# Designing a minibinder for a Flavobacterium thioredoxin family protein

The target is a thioredoxin family protein from Flavobacterium.

Target sequence: MKKLLLLIILTVSTAAPGQEYRISFDTLTEKMQQEPRHILIKIETVWCSICKMQDKQIESDEELKDLLSSKVYFITFDAETTETITFANNSYRFIPNAKGKGSHELATALGCTDNAYPMWILLSEGYEIKGTFKGFVKSDALKEILQKL

Starting binder: QEMLSFEQLQAQFSQFFELIQQLFQEYIELAADEDADEEEIEELLEFIIEIQEDFKEFVAEQIQLYQEAAQ

Modelled complex:
């Protein structure tokens, strides 16, 4: 019976597992103790359309994902998260404002003081800020930076 | 997708226009370079088109959200 052509459902049922190229702040301290690397932080928001364009470009480039997972500890960070974050032995909290929105202390501490997302922060193995950039970064430019580390 | 405030929408449009202006400036410089790789030029144009389509989708989503909120 042509109802077995619903086997198309079975061919779509599995998303190919991607290598996770991001880590969380929760695991960063232990990883830095075991294997020091540069740290790359992308500060974003859930409403940022440019951030979504950036994410699409990263997801489509396997070489870039391999470099992000091997050359740095890559962390994506929502500037409006309400979770408390520990970073470099300091605790950072969400600070609400009167309009029911807010900002996160870690975003401010990293120099994110406007609504220009994504914002990129490159830190050394010693947690020293080595560079910052605001806006979209083309995959080729990002790969060149990562290859020189 | 969250419905954005007027200020957030203004920020998104500003960031998009900055990105497009940067990419068109790169295109102008690349097209003027006689030694430039034709494939590199074509890839840059395709990227410019792609981000314009993505932003158009973003705008369409916001319009839809505002229409739903008006009901």
């Amino acid at each position: 019976m042509k109802k077995l052509l619903l086997l198309i459902i079975l061919t779509v049922s599995t998303a190919a597992p991607g290598q996770e190229y991001r880590i969380s702040f929760d695991t960063l301290t232990e990883k830095m103790q075991q294997e020091p690397r540069h740290i790359l932080i992308k500060i974003e928001t859930v409403w940022c359309s440019i951030c979504k364009m950036q994410d699409k470009q990263i997801e489509s480039d396997e070489e870039l994902k391999d470099l992000l997972s091997s050359k740095v500890y890559f962390i994506t960070f929502d500037a409006e998260t309400t979770e408390t974050i520990t970073f470099a032995n300091n605790s950072y909290r969400f600070i609400p404002n009167a309009k029911g929105k807010g900002s996160h202390e870690l975003a401010t501490a990293l120099g994110c003081t406007d609504n220009a997302y994504p914002m990129w922060i490159l830190l050394s193995e010693g947690y020293e800020i080595k560079g910052t950039f605001k806006g979209f970064v083309k995959s080729d430019a990002l790969k060149e930076i990562l290859q020189k580390l | 997708q969250e419905m954005l405030s007027f200020e957030q929408l203004q920020a998104q449009f500003s960031q998009f226009f900055e990105l497009i202006q940067q990419l068109f400036q790169e295109y102008i410089e690349l097209a003027a370079d006689e030694d430039a790789d034709e494939e590199e030029i074509e890839e840059l144009l395709e990227f410019i088109i792609e981000i314009q389509e993505d932003f158009k989708e973003f705008v369409a989503e916001q319009i839809q959200l505002y229409q739903e909120a008006a009901q």

All structures and outcomes here are computed predictions, unverified by experiment.

## 1. L19E and E26K

I'm worried L19E with E26K might wreck binding. Should I be?

Prediction: Yes, binding is predicted to worsen sharply. Binder Leu19 lies against target Phe136, while binder Glu26 forms a salt bridge with target Lys138. The variant has no reliable pose, plausibly because it puts charge against an aromatic ring and turns an attraction into repulsion.

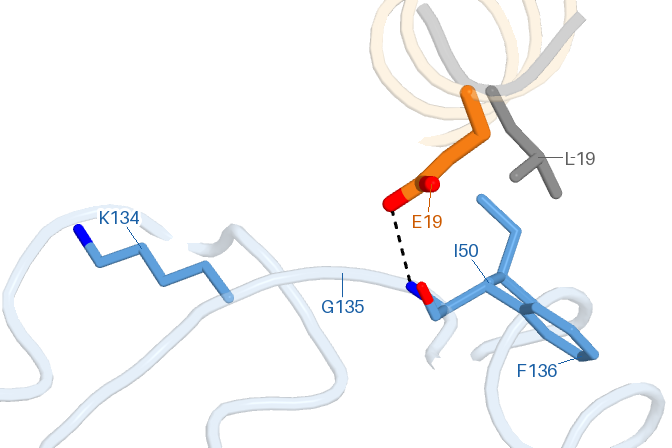
L19E near target Ile50 and Phe136, with the old side chain gray, the new one orange and target residues blue. Dashes in these pictures mark polar contacts in a single prediction; the text counts only contacts that most of the models share.

## 2. Q12S and F47Y

What happens to binding in the Q12S, F47Y variant?

Prediction: It likely goes down. Binder Gln12 touches target Trp47 and Cys48 and hydrogen-bonds to Ser49, while binder Phe47 meets target Phe136. The new pose is uncertain. Serine may be too short to reach, and tyrosine's hydroxyl may suit the nonpolar contact poorly.

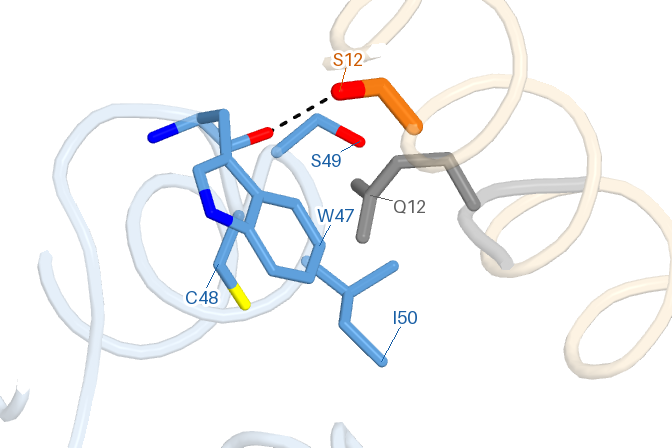
Q12S beside target Trp47, Cys48 and Ser49.

## 3. Q1L and E2D

If we introduced Q1L and E2D, should we expect the binder to improve?

Prediction: No, expect no meaningful change. Leucine gives up binder Gln1's hydrogen bond to target Lys52 and only grazes the surface. Binder Glu2 brushes target Val46, and aspartate makes no lasting contact. These original contacts seem dispensable, and the parent sequence stays.

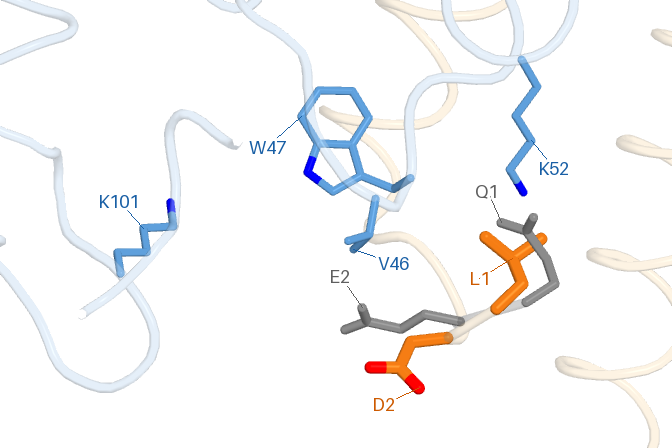
Q1L and E2D near target Val46, Trp47 and Lys52.

## 4. L19I and F58A

Is binding diminished in the L19I, F58A variant?

Prediction: Yes, it is likely diminished, and no dependable pose emerges. Isoleucine branches closer to the backbone than binder Leu19 and may fit target Phe136 differently. Alanine removes the ring that binder Phe58 rests on target Ser49. Either could be responsible.

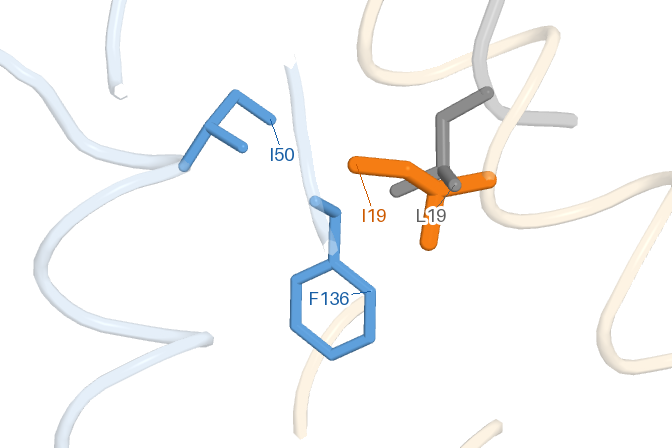
L19I beside target Ile50 and Phe136.

## 5. E26I and F47M

Should I worry that E26I with F47M might spoil binding?

Prediction: Yes, weaker binding is expected, with an unresolved pose. Isoleucine cannot reproduce binder Glu26's salt bridge to target Lys138. Methionine keeps binder position 47 nonpolar, but its flexible chain may settle less well on target Phe136.

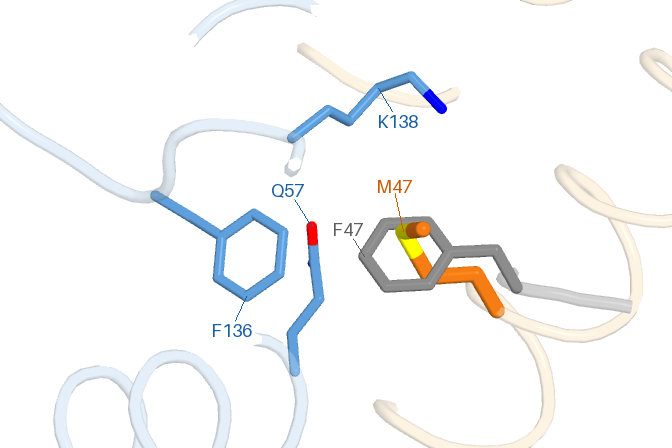
F47M near target Gln57, Phe136 and Lys138.

## 6. Q12Y and F58Y

How does binding respond to Q12Y and F58Y?

Prediction: It likely drops steeply. Binder Gln12 and Phe58 both meet target Ser49, and the variant cannot be placed with confidence. A ring at position 12 may disrupt glutamine's hydrogen bonds, while the added hydroxyl at 58 may lack room.

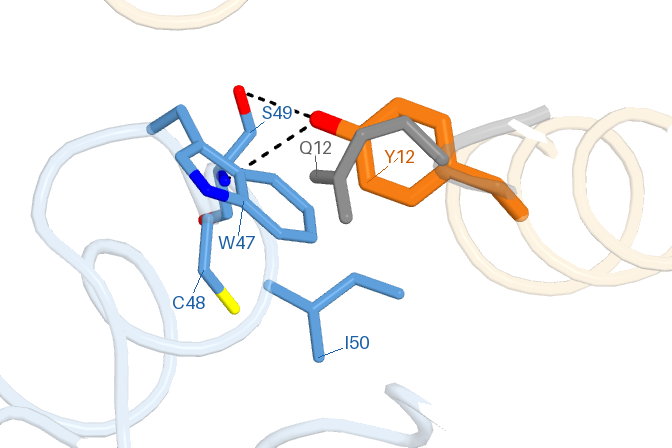
Q12Y beside target Trp47, Cys48 and Ser49.

## 7. L4Y and Q8L

Would L4Y and Q8L be expected to improve the binder?

Prediction: No, expect a decline. Binder Leu4 and Gln8 both lie against target Trp47. Aromatic and nonpolar side chains often suit tryptophan, yet this pair yields no trustworthy pose, so the contacts leave the loss unexplained.

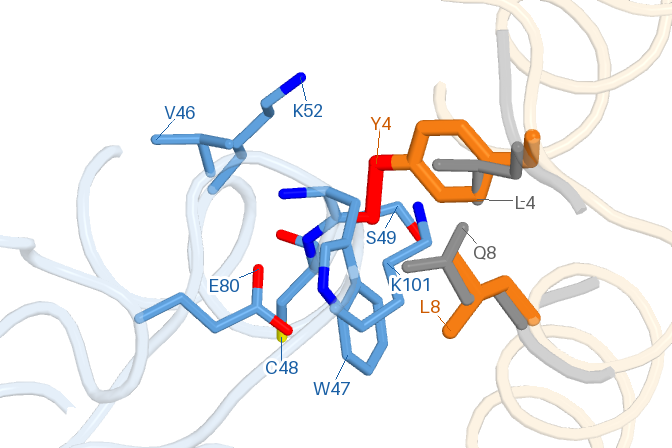
L4Y and Q8L around target Trp47.

## 8. A11E and F58K

Do A11E and F58K diminish binding?

Prediction: Yes, the model suggests a severe loss and offers no firm pose. Binder Ala11, which skims target Asn115, becomes larger and acidic. Lysine replaces the binder ring resting on target Ser49 and may be repelled by nearby target Lys52.

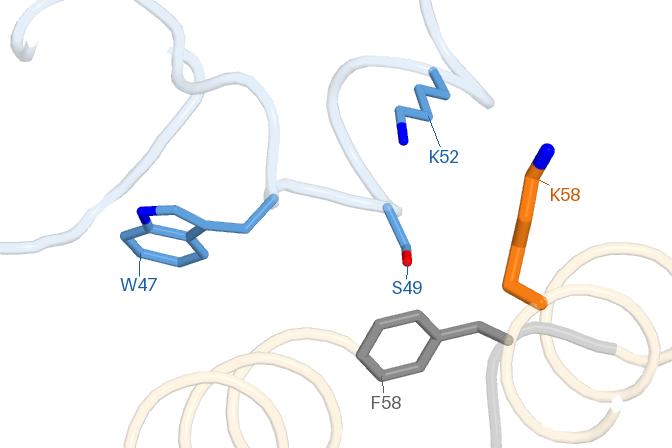
F58K near target Trp47, Ser49 and Lys52.

## 9. Q1T and Q8Y

Could Q1T with Q8Y damage binding?

Prediction: Yes, binding is predicted to worsen, and the pose is unclear. Threonine shortens the binder side chain that reaches target Lys52, although losing that bond is tolerated in variant 3. Suspicion therefore leans toward tyrosine, which may crowd target Trp47.

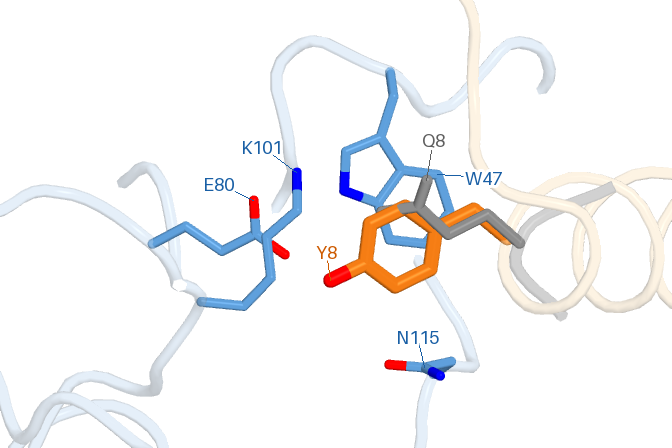
Q8Y near target Trp47 and Glu80, with the variant laid onto the earlier design's pose.

## 10. Q8R and E43K

What happens to binding with Q8R and E43K?

Prediction: It likely goes up. Binder Arg8 keeps glutamine's contact with target Trp47 and adds a salt bridge to Glu80, despite the like charge of target Lys101 nearby. Binder position 43 has no stable contact before or after, so arginine is the likelier contributor. This variant becomes the parent sequence.

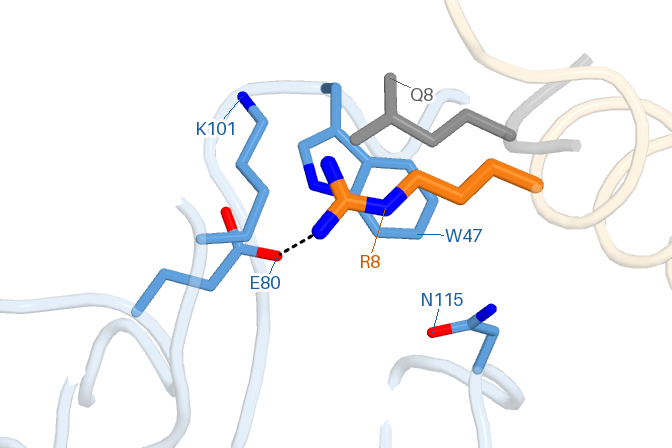
Q8R among target Trp47, Glu80 and Lys101.

## 11. E2P and Q22R

If we introduced E2P and Q22R, should we expect an improvement?

Prediction: Yes, improvement is expected. In the current parent, binder Glu2 pairs with target Lys101. Proline trades that salt bridge for packing against target Trp47, whose backbone gains a hydrogen bond from binder Gln1. Binder position 22, previously unengaged, now reaches the backbone of target Phe136 through arginine's long side chain. These gains apparently outweigh binder Asp54's lost packing on target Lys56, and both replacements join the parent sequence.

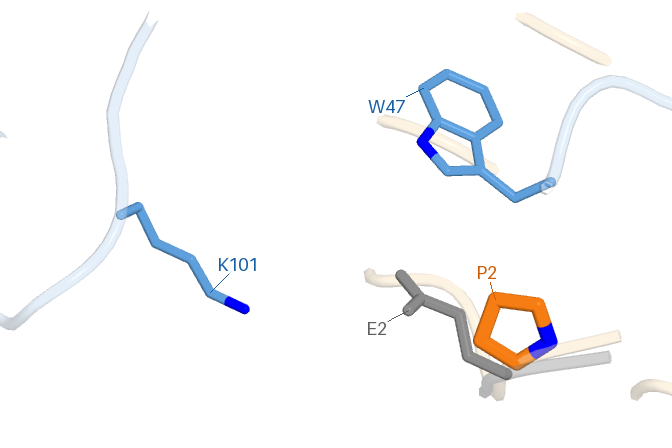
E2P beside target Trp47 and Lys101.

## 12. Q15D and D54F

Is binding diminished in the Q15D, D54F variant?

Prediction: Yes, it is likely much diminished. Binder Gln15 touches target Ala116 and Tyr117, hydrogen-bonding to the latter's backbone, whereas the shorter aspartate only grazes Ile50 and Tyr117. Binder Phe54 lies across target Lys52, Met53 and Lys56 but forfeits aspartate's salt bridge to Lys56. Binder Glu50 loses its bridge to that lysine too. Extra packing seems a poor substitute for these polar contacts.

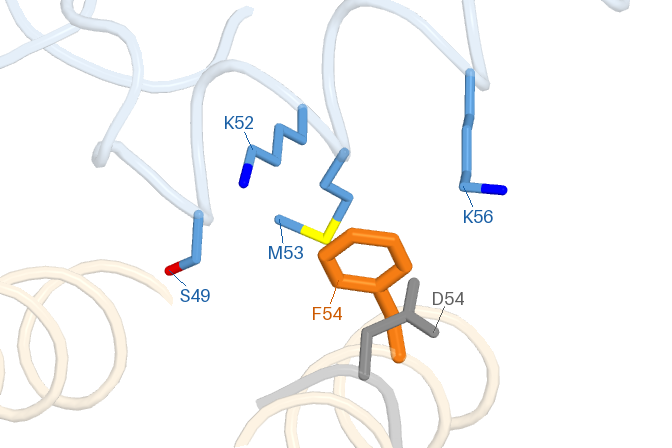
D54F near target Lys52, Met53 and Lys56.

## 13. Q21E and I51S

I'm concerned that Q21E with I51S might hurt binding. Should I be?

Prediction: Yes, binding is predicted to weaken. Binder position 21 makes no steady contact in either form. Binder Ile51 covers target Met53, which the small, polar serine hardly reaches. Binder Phe16 picks up contact with Met53, but losing isoleucine's nonpolar bulk probably costs more.

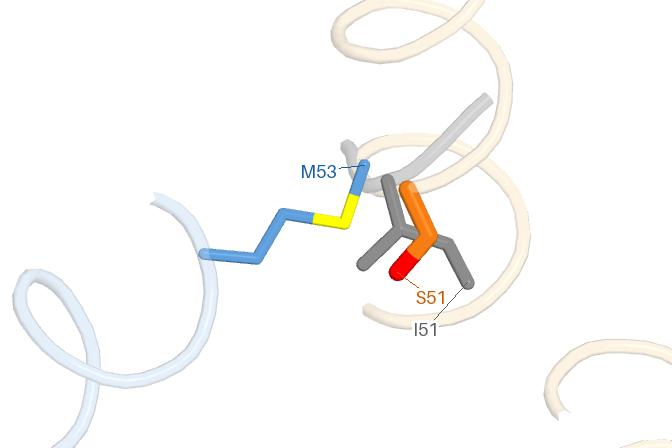
I51S beside target Met53.

## 14. P2M and F16L

What becomes of binding in the P2M, F16L variant?

Prediction: It likely falls. Binder Met2 still touches target Trp47, and binder Leu16 meets target Met53 more closely than phenylalanine does. However, binder Gln1 loses its bond to the Trp47 backbone, and binder Phe55 leaves Met53. Proline's rigidity may help position the binder's tip.

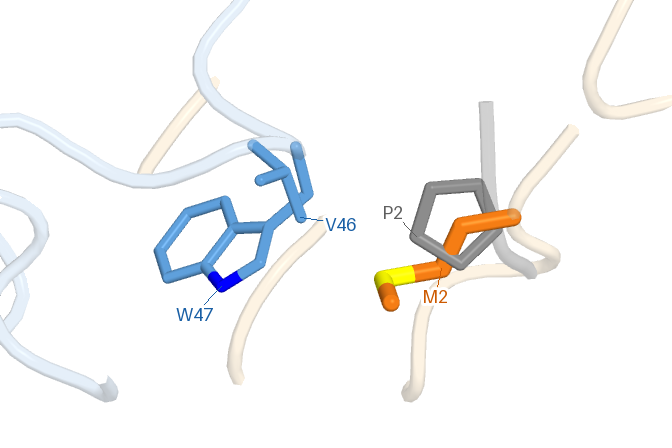
P2M beside target Val46 and Trp47.

## 15. E26K and F58M

Should we expect E26K and F58M to improve the binder?

Prediction: No, expect a large decline. Reversing binder Glu26's charge removes the salt bridge to target Lys138, and methionine only skims target Ser49, where binder Phe58 packs. Binder Pro2 also slips off target Trp47. Every variant altering position 26 or 58 fares worse, although neither is changed alone.

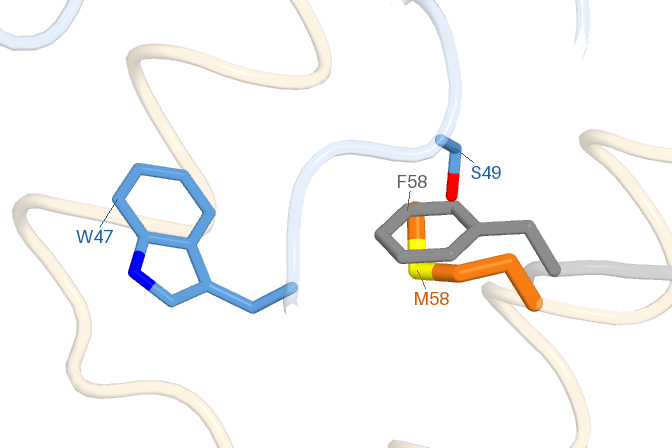
F58M near target Trp47 and Ser49.

## 16. A32N and F47L

Is binding diminished by A32N and F47L?

Prediction: No, it is likely enhanced. Binder position 32 stays unengaged. Binder Leu47 retains phenylalanine's contacts with target Gln57 and Phe136 and adds Lys138. Binder Lys43 now pairs with target Asp140, binder Glu50 hydrogen-bonds to target Gln57, and binder Ile51 reaches target Phe136. Compact, branched leucine may let the second helix seat better. Both replacements enter the parent sequence.

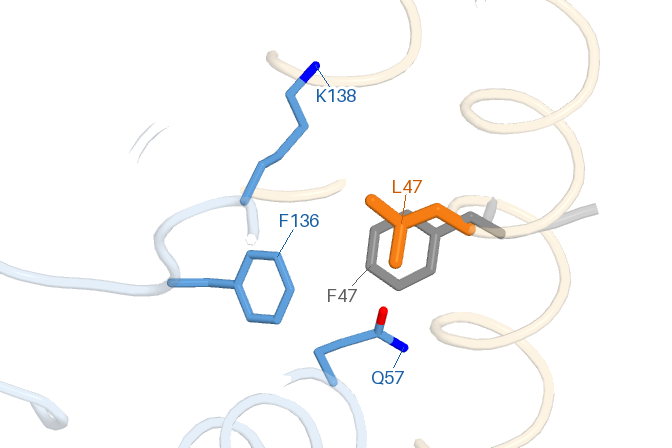
F47L among target Gln57, Phe136 and Lys138.

## 17. Q15D and D54F

Should I worry about Q15D and D54F in this newer parent?

Prediction: Yes, binding is predicted to worsen. Binder Gln15 rests on target Ala116, while aspartate merely brushes target Ile50. Binder Phe54 touches target Lys52 and Met53, but aspartate's salt bridge to Lys56 is gone, as is binder Gln1's bond to target Trp47. Polar pairing again seems more valuable than added bulk.

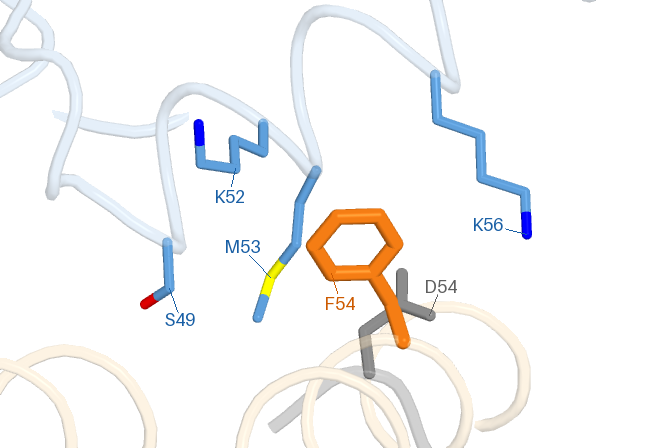
D54F beside target Lys52, Met53 and Lys56.

## What this target wants

The best design is variant 16, carrying E2P, Q8R, Q22R, A32N, E43K and F47L. Its modelled interface is confident, and it is predicted to bind far better than the start.

Final binder: QPMLSFERLQAQFSQFFELIQRLFQEYIELANDEDADEEEIEKLLELIIEIQEDFKEFVAEQIQLYQEAAQ

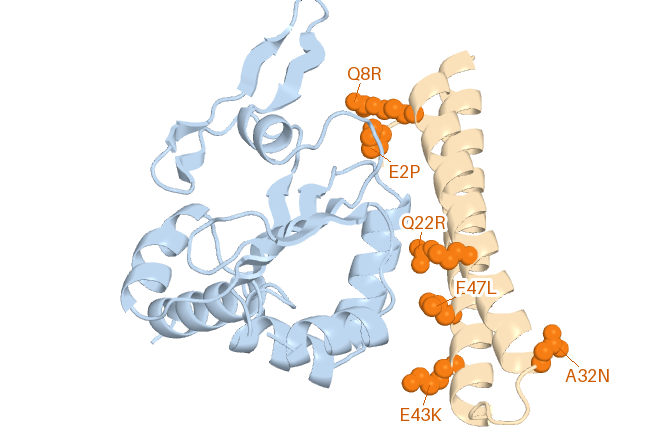
The final complex, with the target pale blue, the binder pale orange and side chains that differ from the start as orange spheres.

Replacements come in pairs, so individual preferences are inferred. The predictions favor surrounding target Trp47 with binder Pro2, Leu4, Arg8 and Gln12, with Gln12 also hydrogen-bonding to target Ser49. They favor nonpolar cover from binder Leu19, Leu47 and Ile51 on target Phe136, Ile51 and Phe55 on target Met53, and Phe58 on target Ser49. Long polar side chains suit binder positions 15 and 22, reaching target Ala116 and the Phe136 backbone.

Complementary charges complete the interface: binder Arg8 with target Glu80, binder Glu26 with target Lys138, binder Lys43 with target Asp140, and binder Glu50 and Asp54 with target Lys56.

The predictions argue against removing the binder's acids at 26 and 54, shortening Gln12, Gln15 or Ile51, putting charge at 19, introducing tyrosine at 8 or 12, and replacing Phe58.